# Reshaping a nanobody against a Bacillus pyrroline-5-carboxylate reductase family protein

The target was a pyrroline-5-carboxylate reductase family protein from the Bacillus cereus group.

Target sequence: MDKQIGFIGCGNMGIAMIGGMINKNIVSPDKIICSDLNIINLKNASEKYDITTTTDNNEVAKNADILILSIKPDLYLSVINQIKEQIKT

Starting nanobody, numbered sequentially along the chain: QVQLVESGGGLVQPGGSLRLSCAASGITGTILIMGWYRQAPGKQRELVARSLDFGVNIYADSVKGRFTISRDNDKSTVYLQMNSLKPEDTAVYYCNIRFWSSSLGRLASSWGQGTQVTVSS

Modelled complex:
Amino acid sequence: MDKQIGFIGCGNMGIAMIGGMINKNIVSPDKIICSDLNIINLKNASEKYDITTTTDNNEVAKNADILILSIKPDLYLSVINQIKEQIKT
Amino acid sequence: QVQLVESGGGLVQPGGSLRLSCAASGITGTILIMGWYRQAPGKQRELVARSLDFGVNIYADSVKGRFTISRDNDKSTVYLQMNSLKPEDTAVYYCNIRFWSSSLGRLASSWGQGTQVTVSS
């Protein structure tokens, strides 16, 4: 309940997970932040679920108690390298 | 302590214009979202406009083309230009920000006290 949840990736998979959490009252929208490089994905997420959005993966990583990578597997290494300093501090 | 001060509300005739301002103080982190909501008597609070930190603005369908949100990040201030006002726009208008709170170490949200907008002949 008091956990901040971060999603890196707000495409179809990320939005489905966010919707499931909100619709089942697992977490309040004000506890969710997500990022995506595609601003259309961010606009859709913000319109649909009233969650916090950003283009900056580092903002998500530093805010999250629980971090979910909802991205294609071939992007994992580059994203992890980008955010690793934020999640260790 | 974060404080939000709204201004610019008032009484205006249909077709008129008003410009709302909301100045935030006490922010010790990054502001991610600034927005305007409104609540008419007996109704639920509803989104009017939201300015995302990457330059995308979101509007309720009922205000598209008439209202414009803008923000000045250097002053931590968000504005709502309201043109072609209708009686249906009568409500208390609240600003809201979502920000990283360095004092809490977490994402936070803050609301203003509201400013009344009345559109009547």
């Amino acid at each position: 309940m008091d956990k901040q949840i971060g999603f890196i990736g707000c495409g179809n998979m990320g939005i489905a997970m966010i919707g499931g959490m909100i619709n089942k009252n697992i977490v309040s929208p004000d506890k969710i932040i997500c990022s995506d490089l595609n601003i259309i994905n961010l606009k859709n997420a913000s319109e649909k679920y009233d969650i916090t959005t950003t283009t900056d993966n580092n903002e998500v990583a530093k805010n999250a108690d629980i971090l979910i990578l909802s991205i294609k597997p071939d992007l994992y290494l580059s994203v992890i390298n980008q955010i690793k300093e934020q999640i260790k501090t | 302590q974060v404080q939000l001060v709204e201004s610019g509300g008032g009484l205006v005739q249909p077709g008129g214009s008003l410009r709302l301002s909301c100045a935030a103080s006490g922010i010790t982190g990054t502001i991610l979202i600034m927005g305007w909501y409104r609540q008419a008597p007996g109704k639920q609070r509803e989104l009017v406009a939201r300015s995302l930190d990457f330059g995308v603005n979101i509007y309720a369908d009922s205000v598209k083309g008439r209202f414009t949100i803008s923000r000045d990040n250097d002053k931590s201030t968000v504005y709502l230009q309201m043109n072609s006002l209708k009686p249906e726009d009568t409500a208390v208008y609240y600003c809201n920000i979502r920000f990283w709170s360095s004092s809490l170490g977490r994402l936070a949200s803050s609301w203003g006290q509201g400013t009344q907008v009345t559109v009547s002949s």

All structures and binding effects described here were computed, and none was measured.

## CDR2 and CDR3 around the target's Thr52

The first candidate was L52S+L107Y. The binder's Leu52, in CDR2, only grazed target Ser46 and Thr53, while Leu107, in CDR3, rested against target Thr52 and made a backbone hydrogen bond to Asn63. In this variant, predicted recognition of the target was better, and it became the template for further substitutions.

Ser52 made no lasting contact. Tyr107 kept the backbone bond, lay against target Ile33, Glu59 and Asn63, and hydrogen-bonded to Glu59. A ring tipped with a hydroxyl plausibly suited this partly nonpolar, partly acidic patch, although neither substitution was tested alone.

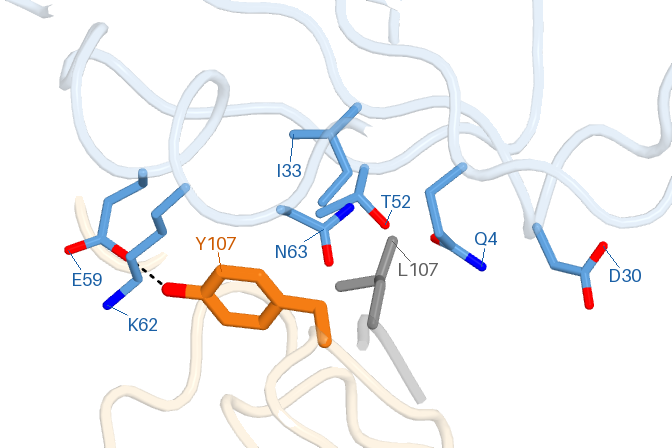
L107Y near target Ile33, Thr52, Glu59 and Asn63, with the old side chain gray, the new one orange and target residues blue. Only one of the repeated predictions is pictured each time, with dashes for its possible hydrogen bonds; the text goes by what most predictions agree on, which may be fewer bonds.

R98K+W100L altered two CDR3 residues. Arg98 formed a salt bridge with target Asp50 and hydrogen bonds to its backbone and to Thr52, while Trp100 lay against target Lys62 and Asn63. Given this pair, the binder was expected to bind far worse, and the template was kept. The candidate could not be placed reliably on the target, so there were no new contacts to interpret. Shrinking both side chains may have removed too much support.

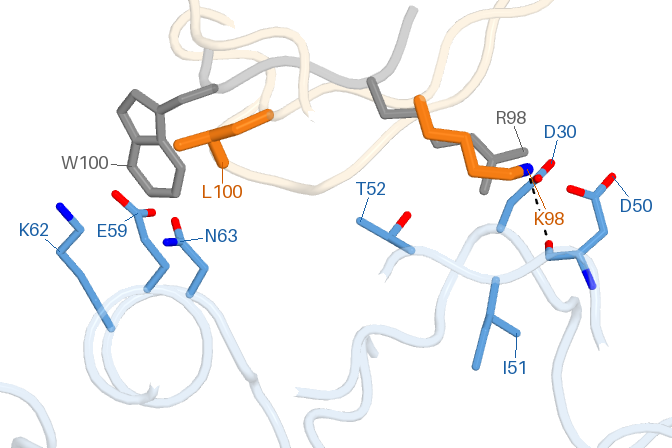
R98K+W100L beside target Asp50, Thr52, Lys62 and Asn63.

## The target's Thr52 to Thr55 stretch and its flanks

In L32H+V56I, the binder's Leu32, in CDR1, had touched target Thr52 and Thr54, and its Val56 had touched target Lys43. Taken together, the substitutions appeared to strongly disfavor predicted binding. No dependable bound arrangement emerged, and this candidate alone could not show which change was responsible.

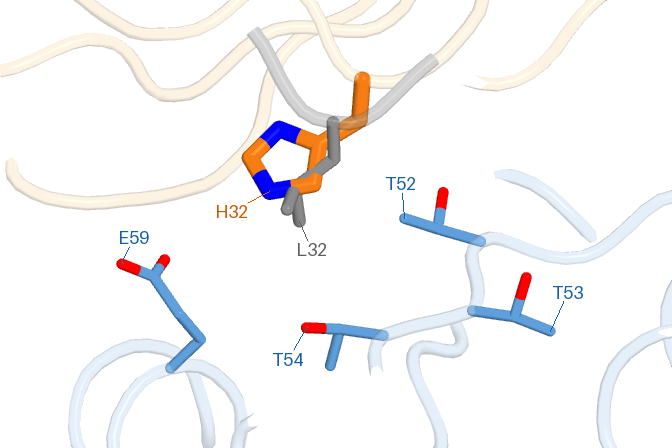
L32H near target Thr52, Thr53, Thr54 and Glu59.

L32I+F54G changed the same leucine along with the binder's Phe54, whose ring sat among target Ile39, Leu42, Thr53, Thr54 and Thr55. Modelled binding moved sharply downward relative to the template, and the binder's position was uncertain. Glycine has no side chain to cover that patch and makes a loop more flexible, a likely cost, though Ile32 may have contributed.

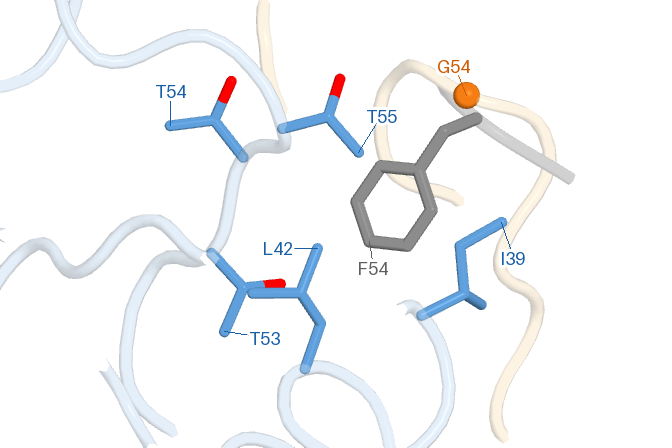
F54G among target Ile39, Leu42, Thr53, Thr54 and Thr55.

F54D+Y107Q replaced that ring and the tyrosine lying on target Ile33, Glu59 and Asn63. Carrying both, the computed complex appeared much less stable than the template's, with no trustworthy geometry. Two aromatic surfaces were gone, and a charged aspartate was probably a poor neighbor for the target's nonpolar Ile39 and Leu42.

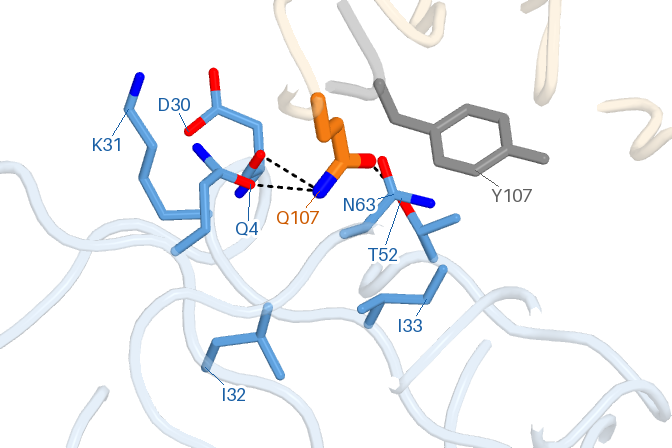
Y107Q near target Gln4, Asp30, Ile33, Thr52 and Asn63.

L32F+F54G enlarged the binder residue beside target Thr52 and Thr54 and removed the ring beside target Ile39 and Leu42. Predicted recognition was far poorer in this variant, and no clear binding mode was found. Both candidates containing Gly54 had now fared badly, which suggested, without proving, that the missing ring mattered.

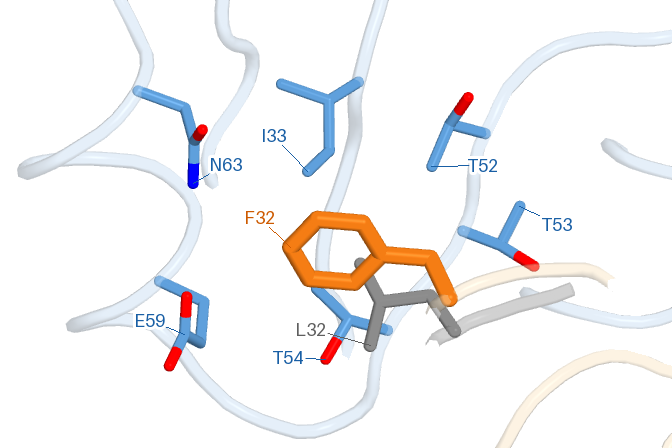
L32F near target Ile33, Thr52, Thr54 and Glu59.

L32H was then tried singly, placing a polar ring where leucine had touched the two target threonines. With this substitution, the binder was predicted to bind far worse, and its placement remained unresolved. Histidine was therefore enough to account for the L32H+V56I result on this template, although no contacts were available to explain why.

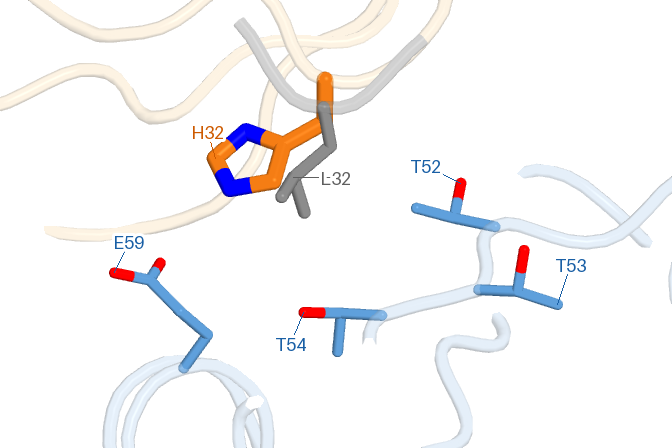
L32H beside the target's Thr52 to Thr54 strand and Glu59.

## The target helices bearing Glu59 and Lys43

W100L alone replaced the binder's tryptophan against target Lys62 and Asn63. Taken on its own, it appeared to disfavor modelled binding, though less severely than R98K+W100L, and it was not adopted.

Leu100 touched target Glu59 and Asn63. Contacts shifted elsewhere too: binder Arg106 gained a salt bridge to target Asp65, but Tyr107 lost its hydrogen bond to target Glu59. Setting a nonpolar side chain beside a carboxylate that had lost a bonding partner may have been costly.

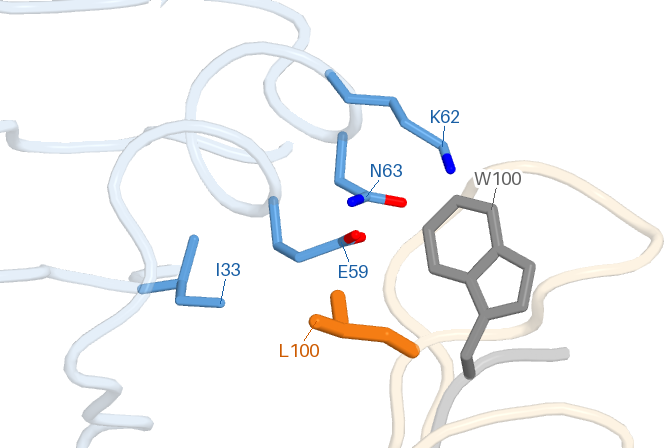
W100L near target Ile33, Glu59, Lys62 and Asn63.

I58K+G105D introduced two charges. Binder Ile58 had leaned on target Lys43 and Glu47, and Gly105 had only brushed target Lys62 and Lys88. Computed binding moved steeply downward from the template, leaving no credible bound structure. The new lysine might have been repelled by target Lys43, or CDR3 might have needed glycine's backbone freedom.

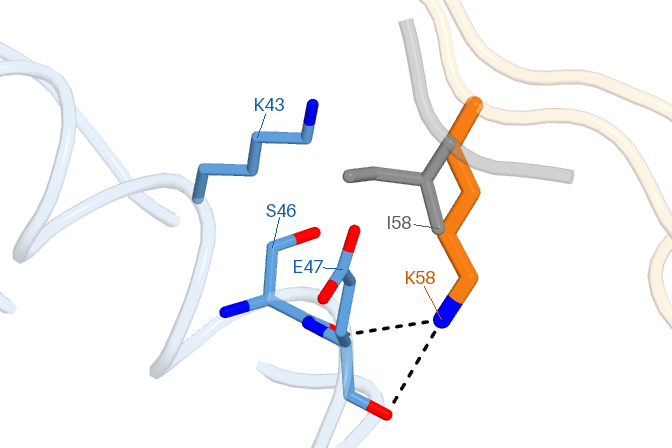
I58K beside target Lys43, Ser46 and Glu47.

L32H+W100L combined two substitutions already tried singly, replacing the leucine on target Thr52 and Thr54 and the tryptophan on target Lys62 and Asn63. Carrying the pair, the predicted complex appeared more stable than the template's. This candidate became the new template, retaining L52S+L107Y.

His32 touched target Thr52 and Glu59 and hydrogen-bonded to the latter. Leu100 again met target Glu59 and Asn63, but this time Tyr107 kept its bond to Glu59 and added a backbone bond to target Gln4. A few CDR2 contacts were lost. Perhaps the smaller leucine let histidine reach the glutamate, while histidine supplied the polar partner that leucine could not. Two individually harmful substitutions had helped together, so adding up their separate effects would have been misleading.

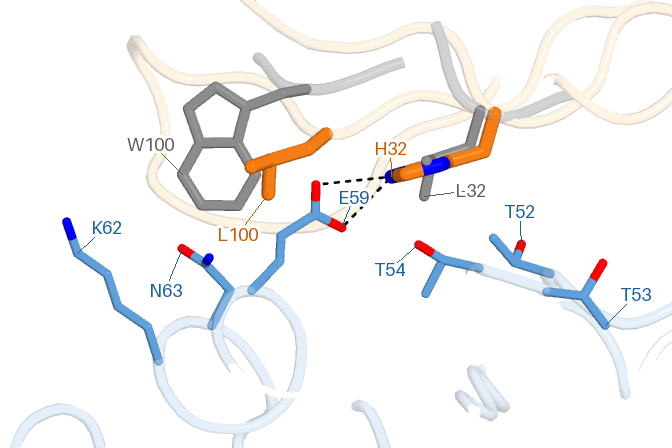
L32H+W100L around target Thr52, Thr54, Glu59, Lys62 and Asn63.

## The aromatic contacts and the target's Asp50

F54W+Y107Q enlarged the binder ring on target Ile39, Leu42, Thr53 and Thr55, and replaced the tyrosine contacting target Gln4, Ile33, Glu59 and Asn63. In this variant, modelled recognition was far poorer.

Trp54 kept the old contacts, reached target Thr54 and hydrogen-bonded to Thr53. Gln107 bonded to target Thr52 and the Asp30 backbone, giving up the tyrosine's partners, and binder Val56 lost touch with target Lys43. The new hydrogen bonds apparently did not make up for these losses, though either substitution could have been at fault.

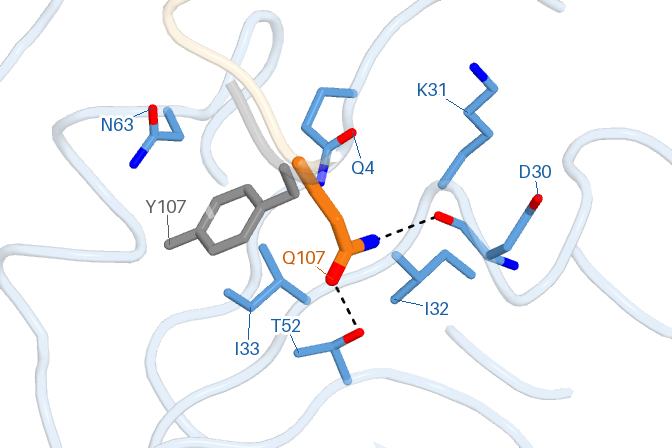
Y107Q with target Gln4, Asp30, Ile33, Thr52 and Asn63.

R98K exchanged the binder arginine that touched target Asp50, formed a salt bridge with it and bonded to its backbone. Given lysine, the binder was expected to bind better, and the substitution joined the template.

Lys98 lost the backbone bond but kept the salt bridge and lay along target Asp50, Ile51 and Thr52. Binder Arg106 gained a bond to the target's Asp2 backbone, while also approaching the like-charged Lys88. Lysine's slender chain may have fitted better in this setting. Context evidently mattered, since the much poorer R98K+W100L candidate differed from this one only in having Leu32 instead of His32.

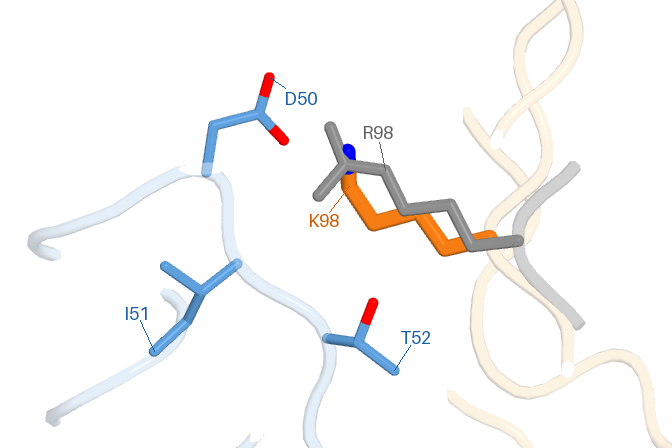
R98K beside target Asp50, Ile51 and Thr52.

F54L+G105S altered the ring on the target's Ile39 and Leu42 patch and binder Gly105, whose backbone now hydrogen-bonded to target Lys88. Taken as a pair, they appeared to heavily disfavor predicted binding, and no reliable complex emerged. Leucine may have covered the patch less well than a flat ring, or serine may have strained the CDR3 loop.

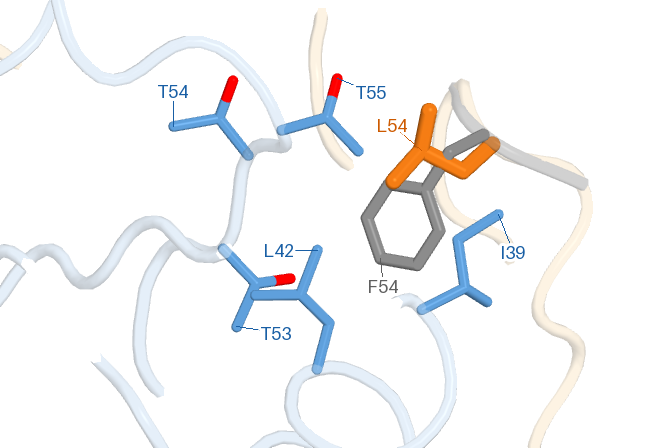
F54L laid onto the template's pose, near target Ile39, Leu42, Thr53 and Thr55.

## The edges near the target's Asp30, Lys43 and Lys88

S109F placed a ring in CDR3 where serine had no consistent target contact. Modelled binding moved neither up nor down, and the template stood. Phe109 reached target Asp30, but an acidic side chain probably offered little reward to a nonpolar ring.

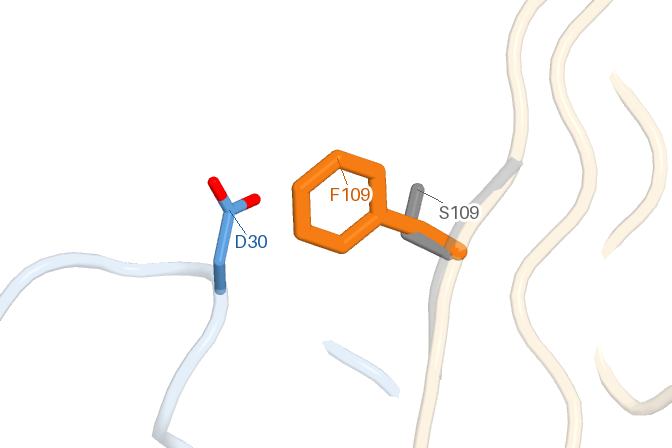
S109F beside target Asp30.

V56I+S109F paired that substitution with a lengthening of binder Val56, which touched target Lys43. Carrying both, the computed complex appeared about as stable as the template's, and neither was retained. Ile56 additionally reached target Ile39 and Phe109 met target Asp30, while Arg106 lost its bond to the target's Asp2 backbone. These changes may have been minor or may have cancelled out.

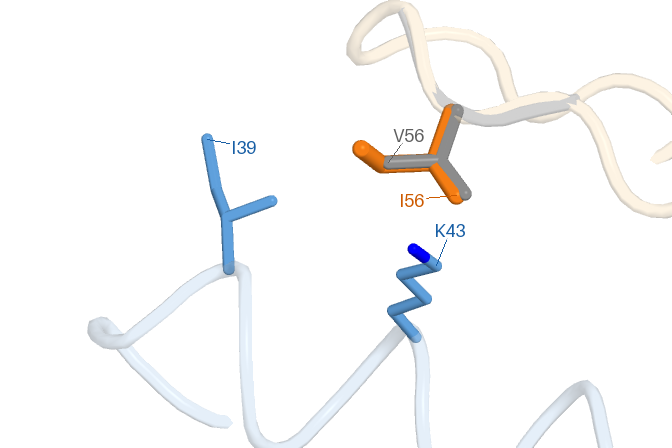
V56I beside target Ile39 and Lys43.

K98I+G105Y replaced the lysine paired with target Asp50 and the glycine bonded to target Lys88. Predicted recognition of the target was far poorer, and the binder's location was left in doubt. Isoleucine cannot form a salt bridge, and a bulky tyrosine may have distorted the loop; either could explain the result.

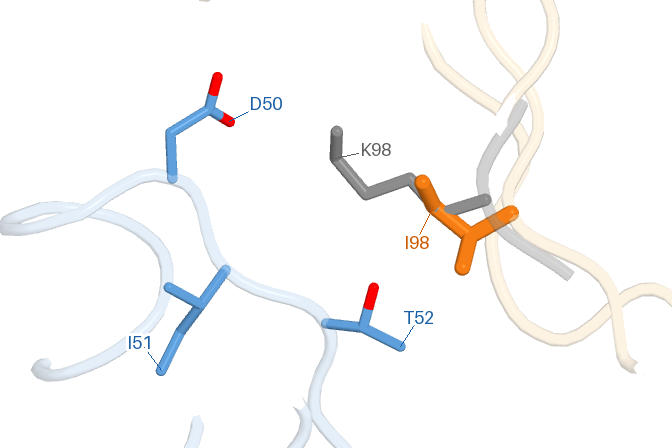
K98I near target Asp50, Ile51 and Thr52.

V56I alone added one carbon to the binder side chain resting on target Lys43. With it, the binder was expected to bind about as well as before, so the template was unchanged. Ile56 again touched target Ile39 as well as Lys43, suggesting that there was room for the extra carbon but little to gain from it.

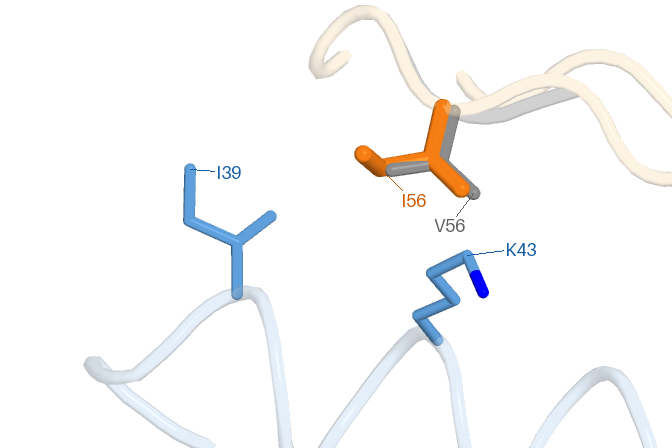
V56I with target Ile39 and Lys43.

## The interface as a whole

The best design carried L32H+L52S+R98K+W100L+L107Y. It was predicted to bind far better than the starting nanobody, although confidence in its modelled interface was only moderate.

Final sequence: QVQLVESGGGLVQPGGSLRLSCAASGITGTIHIMGWYRQAPGKQRELVARSSDFGVNIYADSVKGRFTISRDNDKSTVYLQMNSLKPEDTAVYYCNIKFLSSSLGRYASSWGQGTQVTVSS

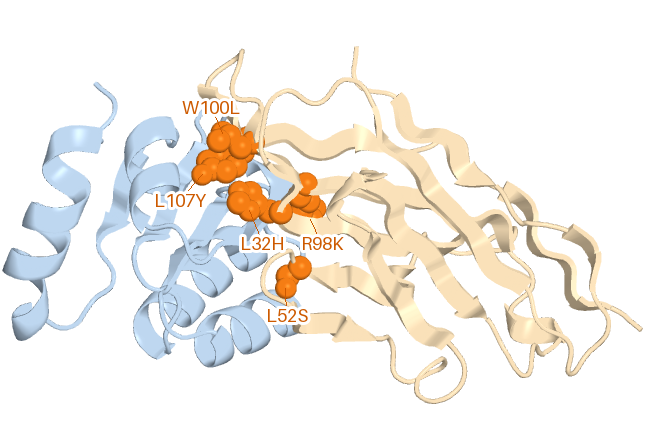
The final complex, with the target pale blue, the binder pale orange and side chains that differ from the start as orange spheres.

The predictions favored a binder that engaged two acidic target residues and a nonpolar patch. Around target Glu59, they favored hydrogen-bonding rings at binder positions 32 and 107, histidine and tyrosine, with leucine at 100. His32 and Leu100 helped only in each other's company. At target Asp50, they favored a positive side chain at binder position 98, preferably lysine once that pair was present. The binder's Arg50 and Tyr37, never varied, added a salt bridge and a hydrogen bond there. Over target Ile39 and Leu42, they favored keeping Phe54.

Every candidate that replaced binder Phe54, Gly105 or Tyr107, put a charge at 58 or removed the charge at 98 was predicted to bind far worse. Those changes are best avoided, with the caveat that each was tried only alongside another. Binder position 56 accepted valine or isoleucine and position 109 serine or phenylalanine, but the extra contacts brought no predicted gain.